The target was an AraC-like ligand binding domain protein from Burkholderia oklahomensis, possibly a single domain of it: MRAEYPREHVRYWRTPLLPDADFVTATYRDHAFAPHWHDAYTIPVIEAGAERYTCRGGAYVADTGSIPVINPGEIHTGSRAAEDGWRYRVSYVPVDFIHALADEIAGTPQPAPWFRLDVIHDADLAARLVVAHRLMEASGTTALRAAADRADHARLGADLAPAGGGASASRVAGGPPWGAIPPHGWLSG

The starting binder was a nanobody: QVQLVESGGGLVQTGGSLRLSCAASGRTSKIRSMGWFRQAPGKEREFVSSIKLSRGETFYANSVKGRFTISRDNAKNTVYLQMNSLKAEDTAVYYCAASTSLISMLEYEQIYDYWGQGTQVTVSS

Structure prediction before any mutation:
């Protein structure tokens, strides 16, 4: 007979290092997300398995070690693409924070970034993002975590900024189709 | 930093109606959603309804759909729960809750940062 571990688990958490951001550590298998959106940049990193999703009229698969960035207001879905589902960590980052970071990186005022690439394949960045998430989630060693977290998010912004700067097609979609009512997602403690 | 004050609870007969109010004060500018949970004696607290303040999207537990309506008055930082066709199983302490979370999982209790003291609703036959 099979050993049972919780198939789906969602843990919501915050850190004083990024007080306006929200974070999720989750494992999904049978749950599917109907179309929904957030008032934030959604920056997941897939730790295991694979997620299938739709966004901007396309369909994509984000597998282990990938980063499927979703822009604020973009309507998207989610379901398993691997038989065992997927496990990921998600940063929900305020628009103001990403905007300020883009200005800082460029050294001059910038428009709010709009990320063109749907799935980022950068194993080093993914690994660093996972480490930062684990450190922030596990304890509150403030100085070390602040330095690591800022560096990792700054690198993510820099790695994504060429896509945002080069993704002219996404500039127009600053205003998402806000008419859609997203369903409630799964909740677990 | 945020205070939530509920009002409108009381005793009502089966089939009757009540309207709950929850006024938010303090640092309300970061509140993104407000809603209601309830707890009957001996039971876990459960989600009832919630509303996203920016666009007014509403969410309901299946047990109250069609009977309860949540609404907002953003100028007063107040949300209302109109409860119609009340049943004995609606008897509970109703808690107002407010969330600053960017996440749209509105039935998830953990995303709510602020809670009222609760107001009793009792439905008698």
């Amino acid at each position: 007979m099979r050993a049972e571990y919780p198939r789906e688990h969602v843990r919501y958490w915050r850190t004083p290092l990024l007080p306006d951001a929200d974070f999720v550590t989750a494992t999904y298998r049978d749950h599917a997300f109907a179309p929904h959106w957030h008032d934030a940049y959604t920056i997941p990193v897939i730790e295991a398995g694979a997620e299938r999703y739709t966004c901007r009229g396309g369909a994509y698969v984000a597998d282990t070690g990938s980063i499927p960035v979703i822009n604020p207001g973009e309507i998207h879905t989610g379901s398993r693409a691997a038989e065992d589902g997927w496990r990921y960590r998600v940063s929900y980052v305020p628009v103001d924070f990403i905007h300020a970071l883009a200005d800082e990186i460029a050294g001059t005022p910038q428009p709010a970034p709009w990320f063109r690439l749907d799935v980022i394949h950068d194993a080093d960045l993914a690994a660093r993002l996972v480490v930062a998430h684990r450190l922030m989630e596990a304890s509150g060693t403030t100085a070390l975590r602040a330095a690591a977290d800022r560096a990792d998010h700054a690198r993510l912004g820099a790695d994504l900024a060429p896509a945002g700067g080069g993704a002219s097609a996404s500039r127009v979609a600053g205003g998402p189709p806000w008419g859609a009512i997203p369903p409630h997602g799964w909740l677990s403690g | 930093q945020v205070q939530l004050v509920e009002s409108g609870g009381g005793l009502v007969q089966t089939g009757g109606s009540l309207r709950l109010s929850c006024a938010a004060s303090g640092r309300t500018s970061k509140i993104r959603s407000m809603g209601w949970f309830r707890q009957a004696p001996g039971k876990e607290r459960e989600f009832v309804s919630s509303i996203k303040l920016s666009r007014g999207e509403t969410f309901y537990a299946n047990s109250v759909k069609g009977r309860f309506t949540i609404s907002r008055d953003n100028a007063k930082n107040t949300v209302y729960l109109q409860m119609n066709s009340l049943k004995a199983e609606d008897t509970a302490v109703y808690y107002c809750a407010a969330s600053t979370s960017l996440i749209s999982m509105l039935e998830y209790e953990q995303i709510y940062d602020y809670w009222g003291q609760g107001t009793q609703v009792t439905v008698s036959s």

The site combined target strands bearing Y12, D22 and Y92 with loops bearing R14, D20 and the stretch from F33 to A40. The nanobody met it mainly through CDR3. Numbering is sequential along each chain and follows no antibody scheme. All structures and outcomes here were computed, not measured. Each mutant was built on and compared with the reference, the leading design at that point, initially the starting nanobody.

The first mutant was K30I/L102V/L106R. In CDR1, K30 had formed a salt bridge with target D20. In CDR3, L102 had rested against target A40, Y92 and P94, its backbone hydrogen-bonded to target D22, while L106 had no lasting contact. The combination was predicted to impair binding severely. No reliable bound arrangement emerged, so the lost charge pair and the shorter, branched valine remained only suspects.

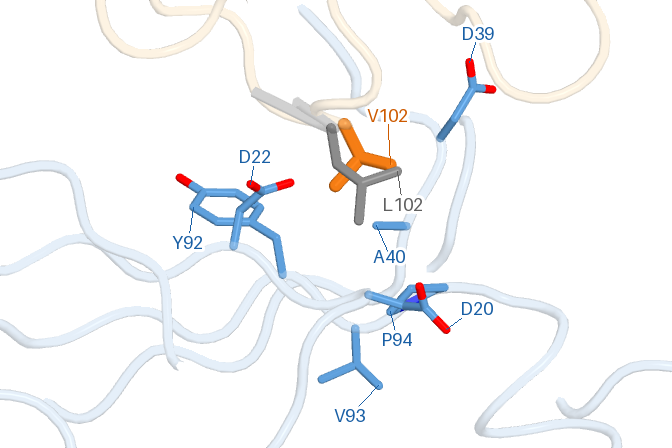
L102V near target D22, A40, Y92 and P94, with the old side chain gray, the new one orange and target residues blue. Throughout, dashed lines are the polar contacts of just the one model drawn; the text counts only contacts that most of the models share.

R32D/L102F/L106F changed the same CDR3 positions, along with R32 in CDR1, which had grazed target D39. This mutant was expected to be a far weaker binder and could not be placed with confidence. Aspartate may have repelled target D39, or phenylalanine may have crowded position 102.

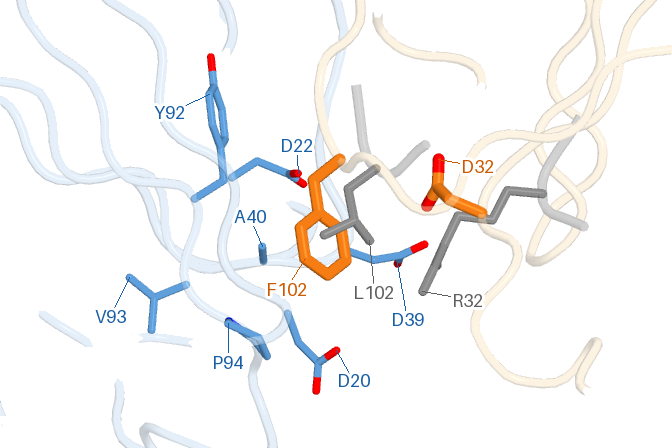
L102F and R32D near target D39, A40, Y92 and P94.

R55H/T100E/L102M varied L102 again, together with R55 in CDR2, which had leaned on target W37, and T100 in CDR3, hydrogen-bonded to target R14. Predicted binding was about unchanged. In a shifted pose, H55 met target I181, E100 only brushed target R14, and M102 kept the leucine's contacts while adding target D39. New bonds from binder R32 to target D39 and binder S104 to target H38 may have offset the losses.

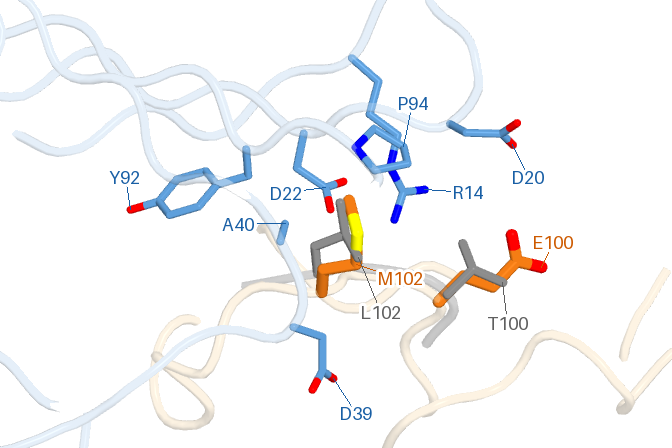
L102M and T100E near target R14, D22, D39 and Y92.

In E57T/S101A, the CDR2 glutamate had skimmed target W37, while the CDR3 serine had touched target Y12 and hydrogen-bonded to target D22. The modelled interface was neither better nor worse. T57 stayed peripheral, and A101 kept only the Y12 contact. As the pose moved, binder K52 and the L102 backbone bonded to target D39, and binder S104 to target H38, perhaps compensating for the missing hydroxyl.

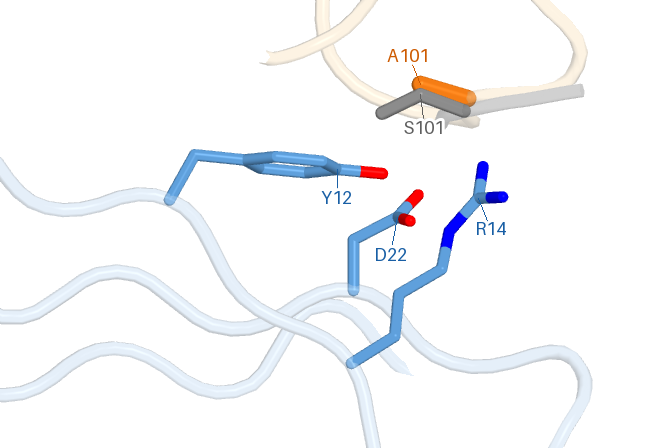
S101A beside target Y12, R14 and D22.

E57Y/S101A replaced the same residues, this time with tyrosine at 57. It was predicted to improve binding and became the reference. The pose shifted, binder K52 met target W37 and paired with D39, and the binder's L102 backbone also bonded to D39. Comparison with the preceding mutant pointed to the tyrosine, yet Y57 made no persistent contact, leaving its advantage unexplained.

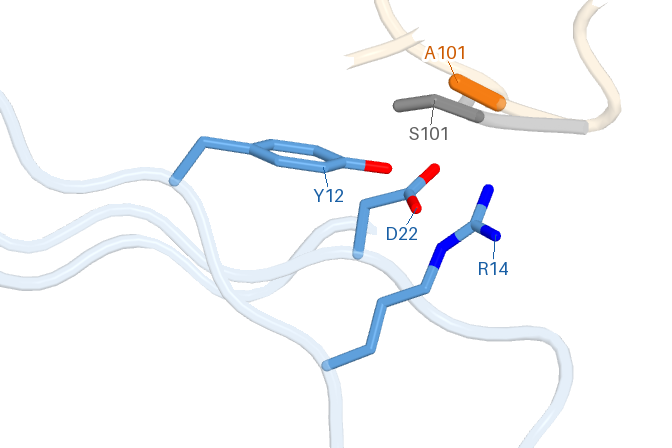
S101A, from E57Y/S101A, beside target Y12, R14 and D22.

A101S/L102S altered an alanine lightly touching target Y12, R14 and D22, and a leucine lying against target D39, A40 and P94. Expected binding hardly changed. S101 regained its hydrogen bond to target D22, while S102 lost target P94 but kept both backbone bonds. The main chain at 102 may therefore have mattered more than a large side chain.

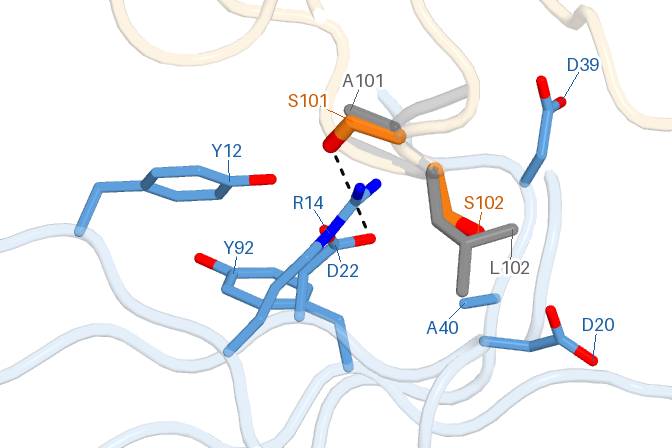
L102S and A101S near target Y12, D22, D39 and A40.

K30R/I111V changed the lysine paired with target D20 and a CDR3 isoleucine resting on target Y12. The modelled interface deteriorated. Although the pose moved, R30 kept the salt bridge, whereas V111 scarcely reached the tyrosine. Reduced nonpolar cover of that ring was the likelier cause.

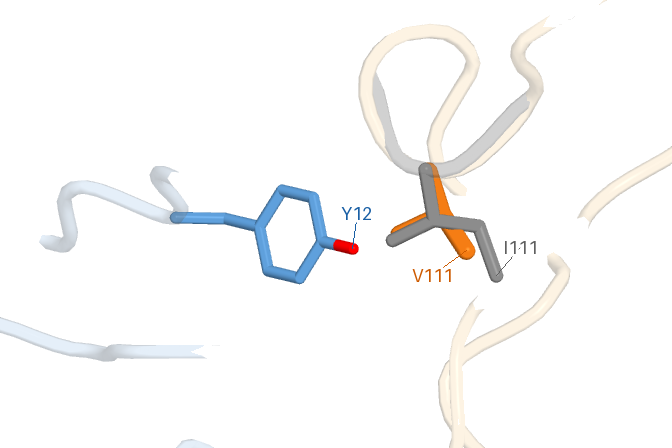
I111V beside target Y12, with the old binder laid onto the new pose.

A101K/D113Q replaced the lightly engaged alanine and the CDR3 aspartate that paired with target R14. A weaker binder was predicted. K101 formed a salt bridge with target D22 but lay near the positive R14, and Q113 lost its hold. The shifted pose also separated binder L102 from target D39. Repulsion and lost bonds probably outweighed the new contacts.

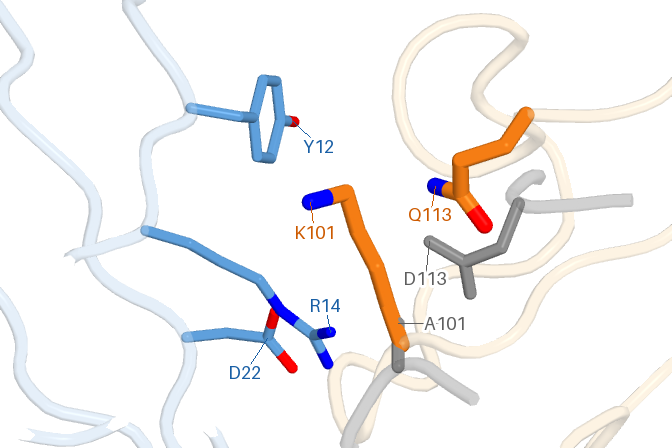
A101K and D113Q near target Y12, R14 and D22.

R32N/L102R/I103Q involved R32 and L102, both near target D39, and I103, which had sat against target Y12 and Y92. The mutations were predicted to impair binding greatly, and no dependable complex was obtained. Long polar side chains may have suited this largely nonpolar patch poorly.

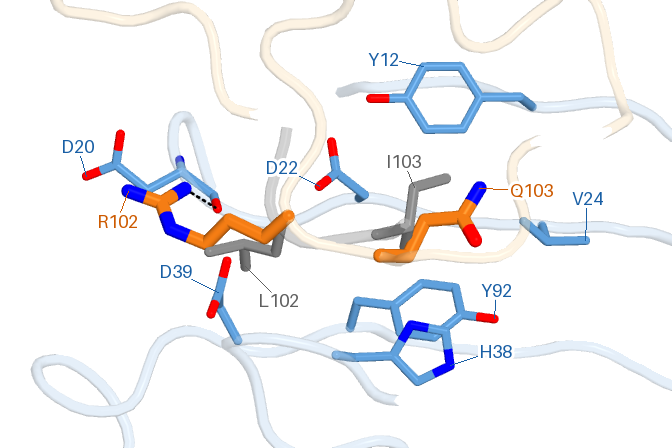
L102R and I103Q near target Y12, D22, D39 and Y92.

K52Y/T100Y/Q110V replaced the CDR2 lysine engaging target W37 and D39, the threonine bonded to target R14, and a CDR3 glutamine grazing target Y12. The modelled interface deteriorated sharply, leaving the binder's placement uncertain. Tyrosine could not supply the lysine's charge, one possible cause among the three changes.

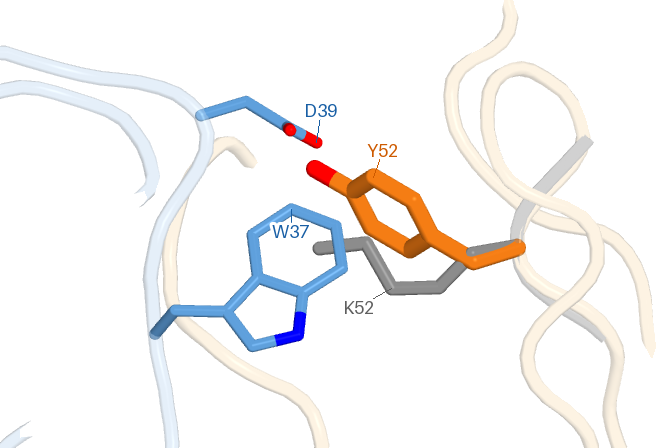
K52Y beside target W37 and D39, with the mutant laid onto the reference's pose.

In S104D/D113N, the CDR3 serine had hydrogen-bonded to the target's W37 backbone and, through its own backbone, to target H38; D113 had paired with target R14. This mutant was expected to be a weaker binder. D104 touched target H36 and H38 without those bonds, N113 hardly reached R14, and binder K52 and L102 lost their bonds to target D39. Both mutations plausibly removed useful polar contacts.

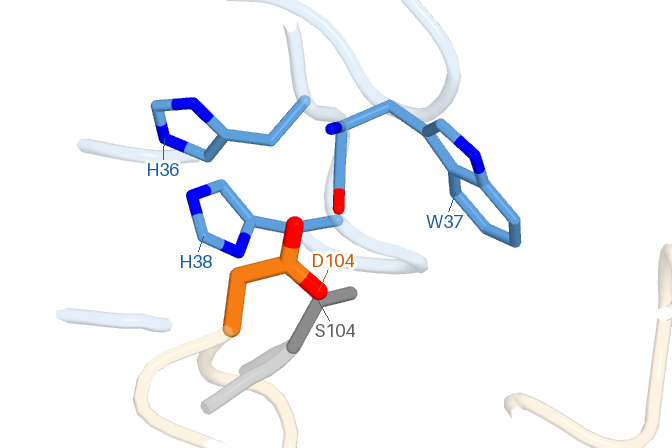
S104D beside target H36, W37 and H38.

R32K/K52I/I103M revisited R32 and K52, both near target D39, and I103, against target Y12 and Y92. Predicted binding fell steeply, with no trustworthy arrangement to inspect. Loss of the lysine's salt bridge was again a candidate, though not isolated.

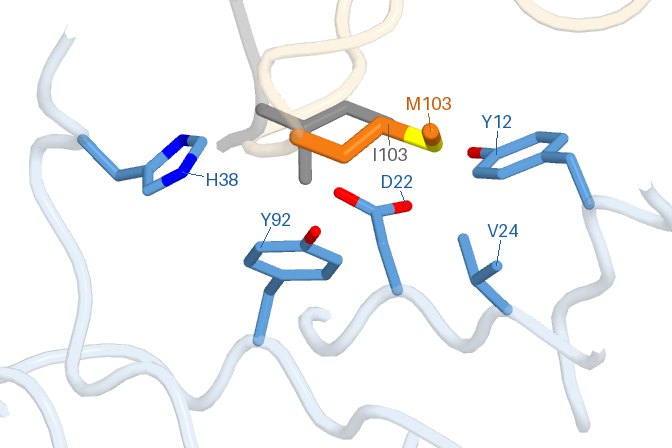
I103M near target Y12, D22, V24 and Y92.

I103L/S104G changed that isoleucine and the neighbouring serine bonded to target W37 and H38. The modelled interface improved, and this mutant became the reference. L103 retained both target tyrosines, and G104 kept the backbone bond to H38 while losing the bond to W37. Binder M105 now lay against target F33, H36 and H38, suggesting that the pair let CDR3 settle more closely.

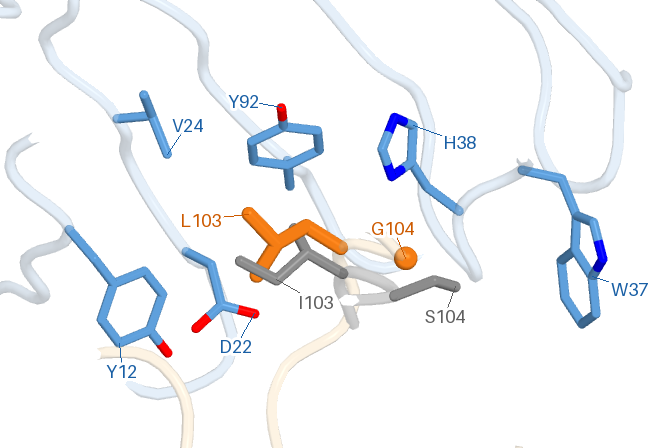
I103L and S104G near target Y12, W37, H38 and Y92.

G56D/M105L/Y108L replaced a CDR2 glycine with no stable contact, that methionine, and a CDR3 tyrosine that had touched target V10 and F33 and hydrogen-bonded to target Y28. A stronger binder was predicted, and it became the reference. D56 remained unengaged, L105 kept the methionine's partners, and L108 held only target V10. Binder Y57 gained a hydrogen bond to the target's P35 backbone, while binder K30 lost its salt bridge. The new bond or the less flexible leucine at 105 may have helped, but the contacts gave no clear explanation.

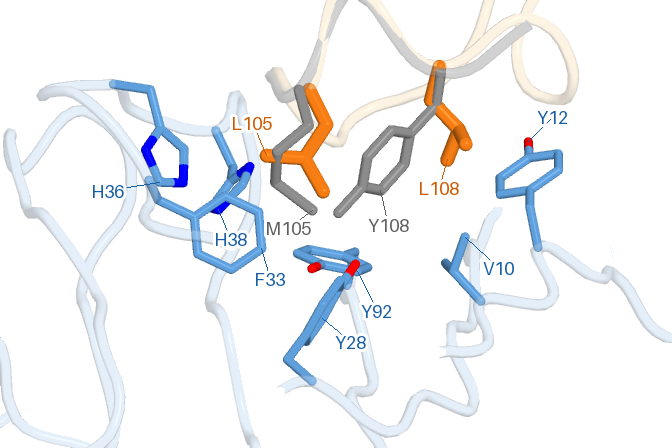
M105L and Y108L near target V10, Y28, F33, H36 and H38.

Y57L/A101D altered the tyrosine bonded to target P35 and the alanine now resting on target Y12. It was expected to be a much weaker binder, and no convincing complex formed. Leucine lacked the bonding hydroxyl, and aspartate may have been repelled by target D22.

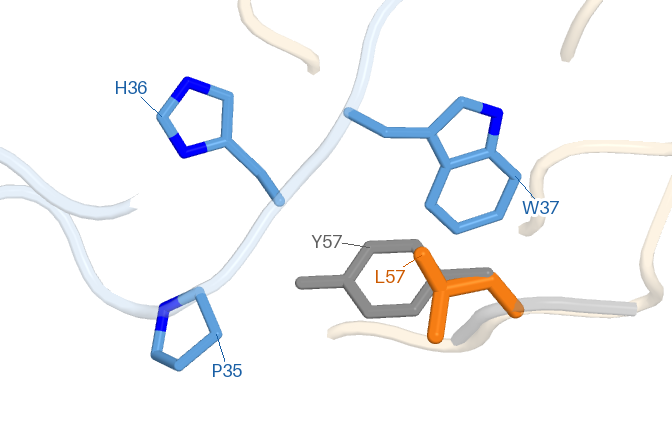
Y57L beside target P35, H36 and W37, with the mutant laid onto the reference's pose.

S54P/L108G changed a CDR2 serine brushing target W37 and D39, and the leucine against target V10. The pair was predicted to impair binding heavily, with the binder's position unresolved. Proline may have distorted CDR2, while glycine left no side chain to cover the valine.

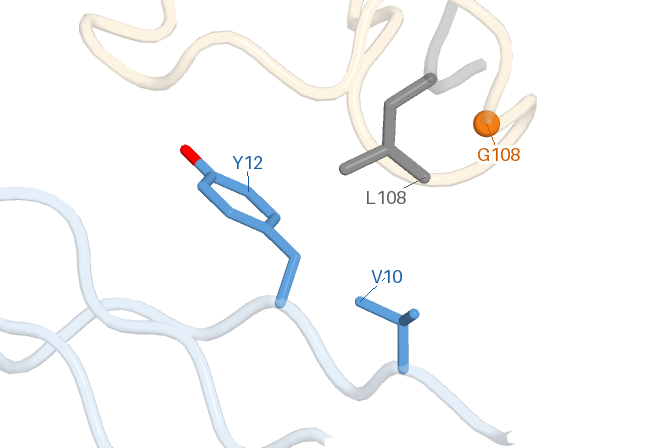
L108G beside target V10 and Y12.

The best design overall carried G56D/E57Y/S101A/I103L/S104G/M105L/Y108L. It was predicted to bind far better than the start, with moderate confidence in its interface: QVQLVESGGGLVQTGGSLRLSCAASGRTSKIRSMGWFRQAPGKEREFVSSIKLSRDYTFYANSVKGRFTISRDNAKNTVYLQMNSLKAEDTAVYYCAASTALLGLLELEQIYDYWGQGTQVTVSS

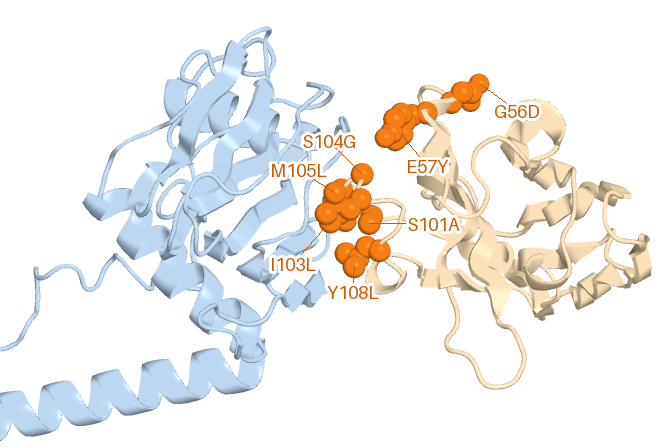
The whole final complex, target pale blue and binder pale orange, with side chains that differ from the start as orange spheres.

The predictions favored a CDR3 rich in aliphatic side chains: L103 against target Y12 and Y92, L105 against target F33, H36 and H38, L108 on target V10, and I111 on target Y12. Binder position 102 supplied backbone bonds to target D22 and D39, and tolerated methionine or serine as well as leucine in the combinations tried. Small residues suited binder positions 101 and 104, the latter bonding through its backbone to target H38.

Around this core, the favored design paired binder K52 with target D39, binder D113 and T100 with target R14, and binder Y57 and Q110 with the target backbone. The predictions argued against removing either salt bridge, placing a charge at 101 or an aspartate at 104, shortening 111 or stripping the side chain from 108. Because mutations always came in groups, these preferences remained inferences.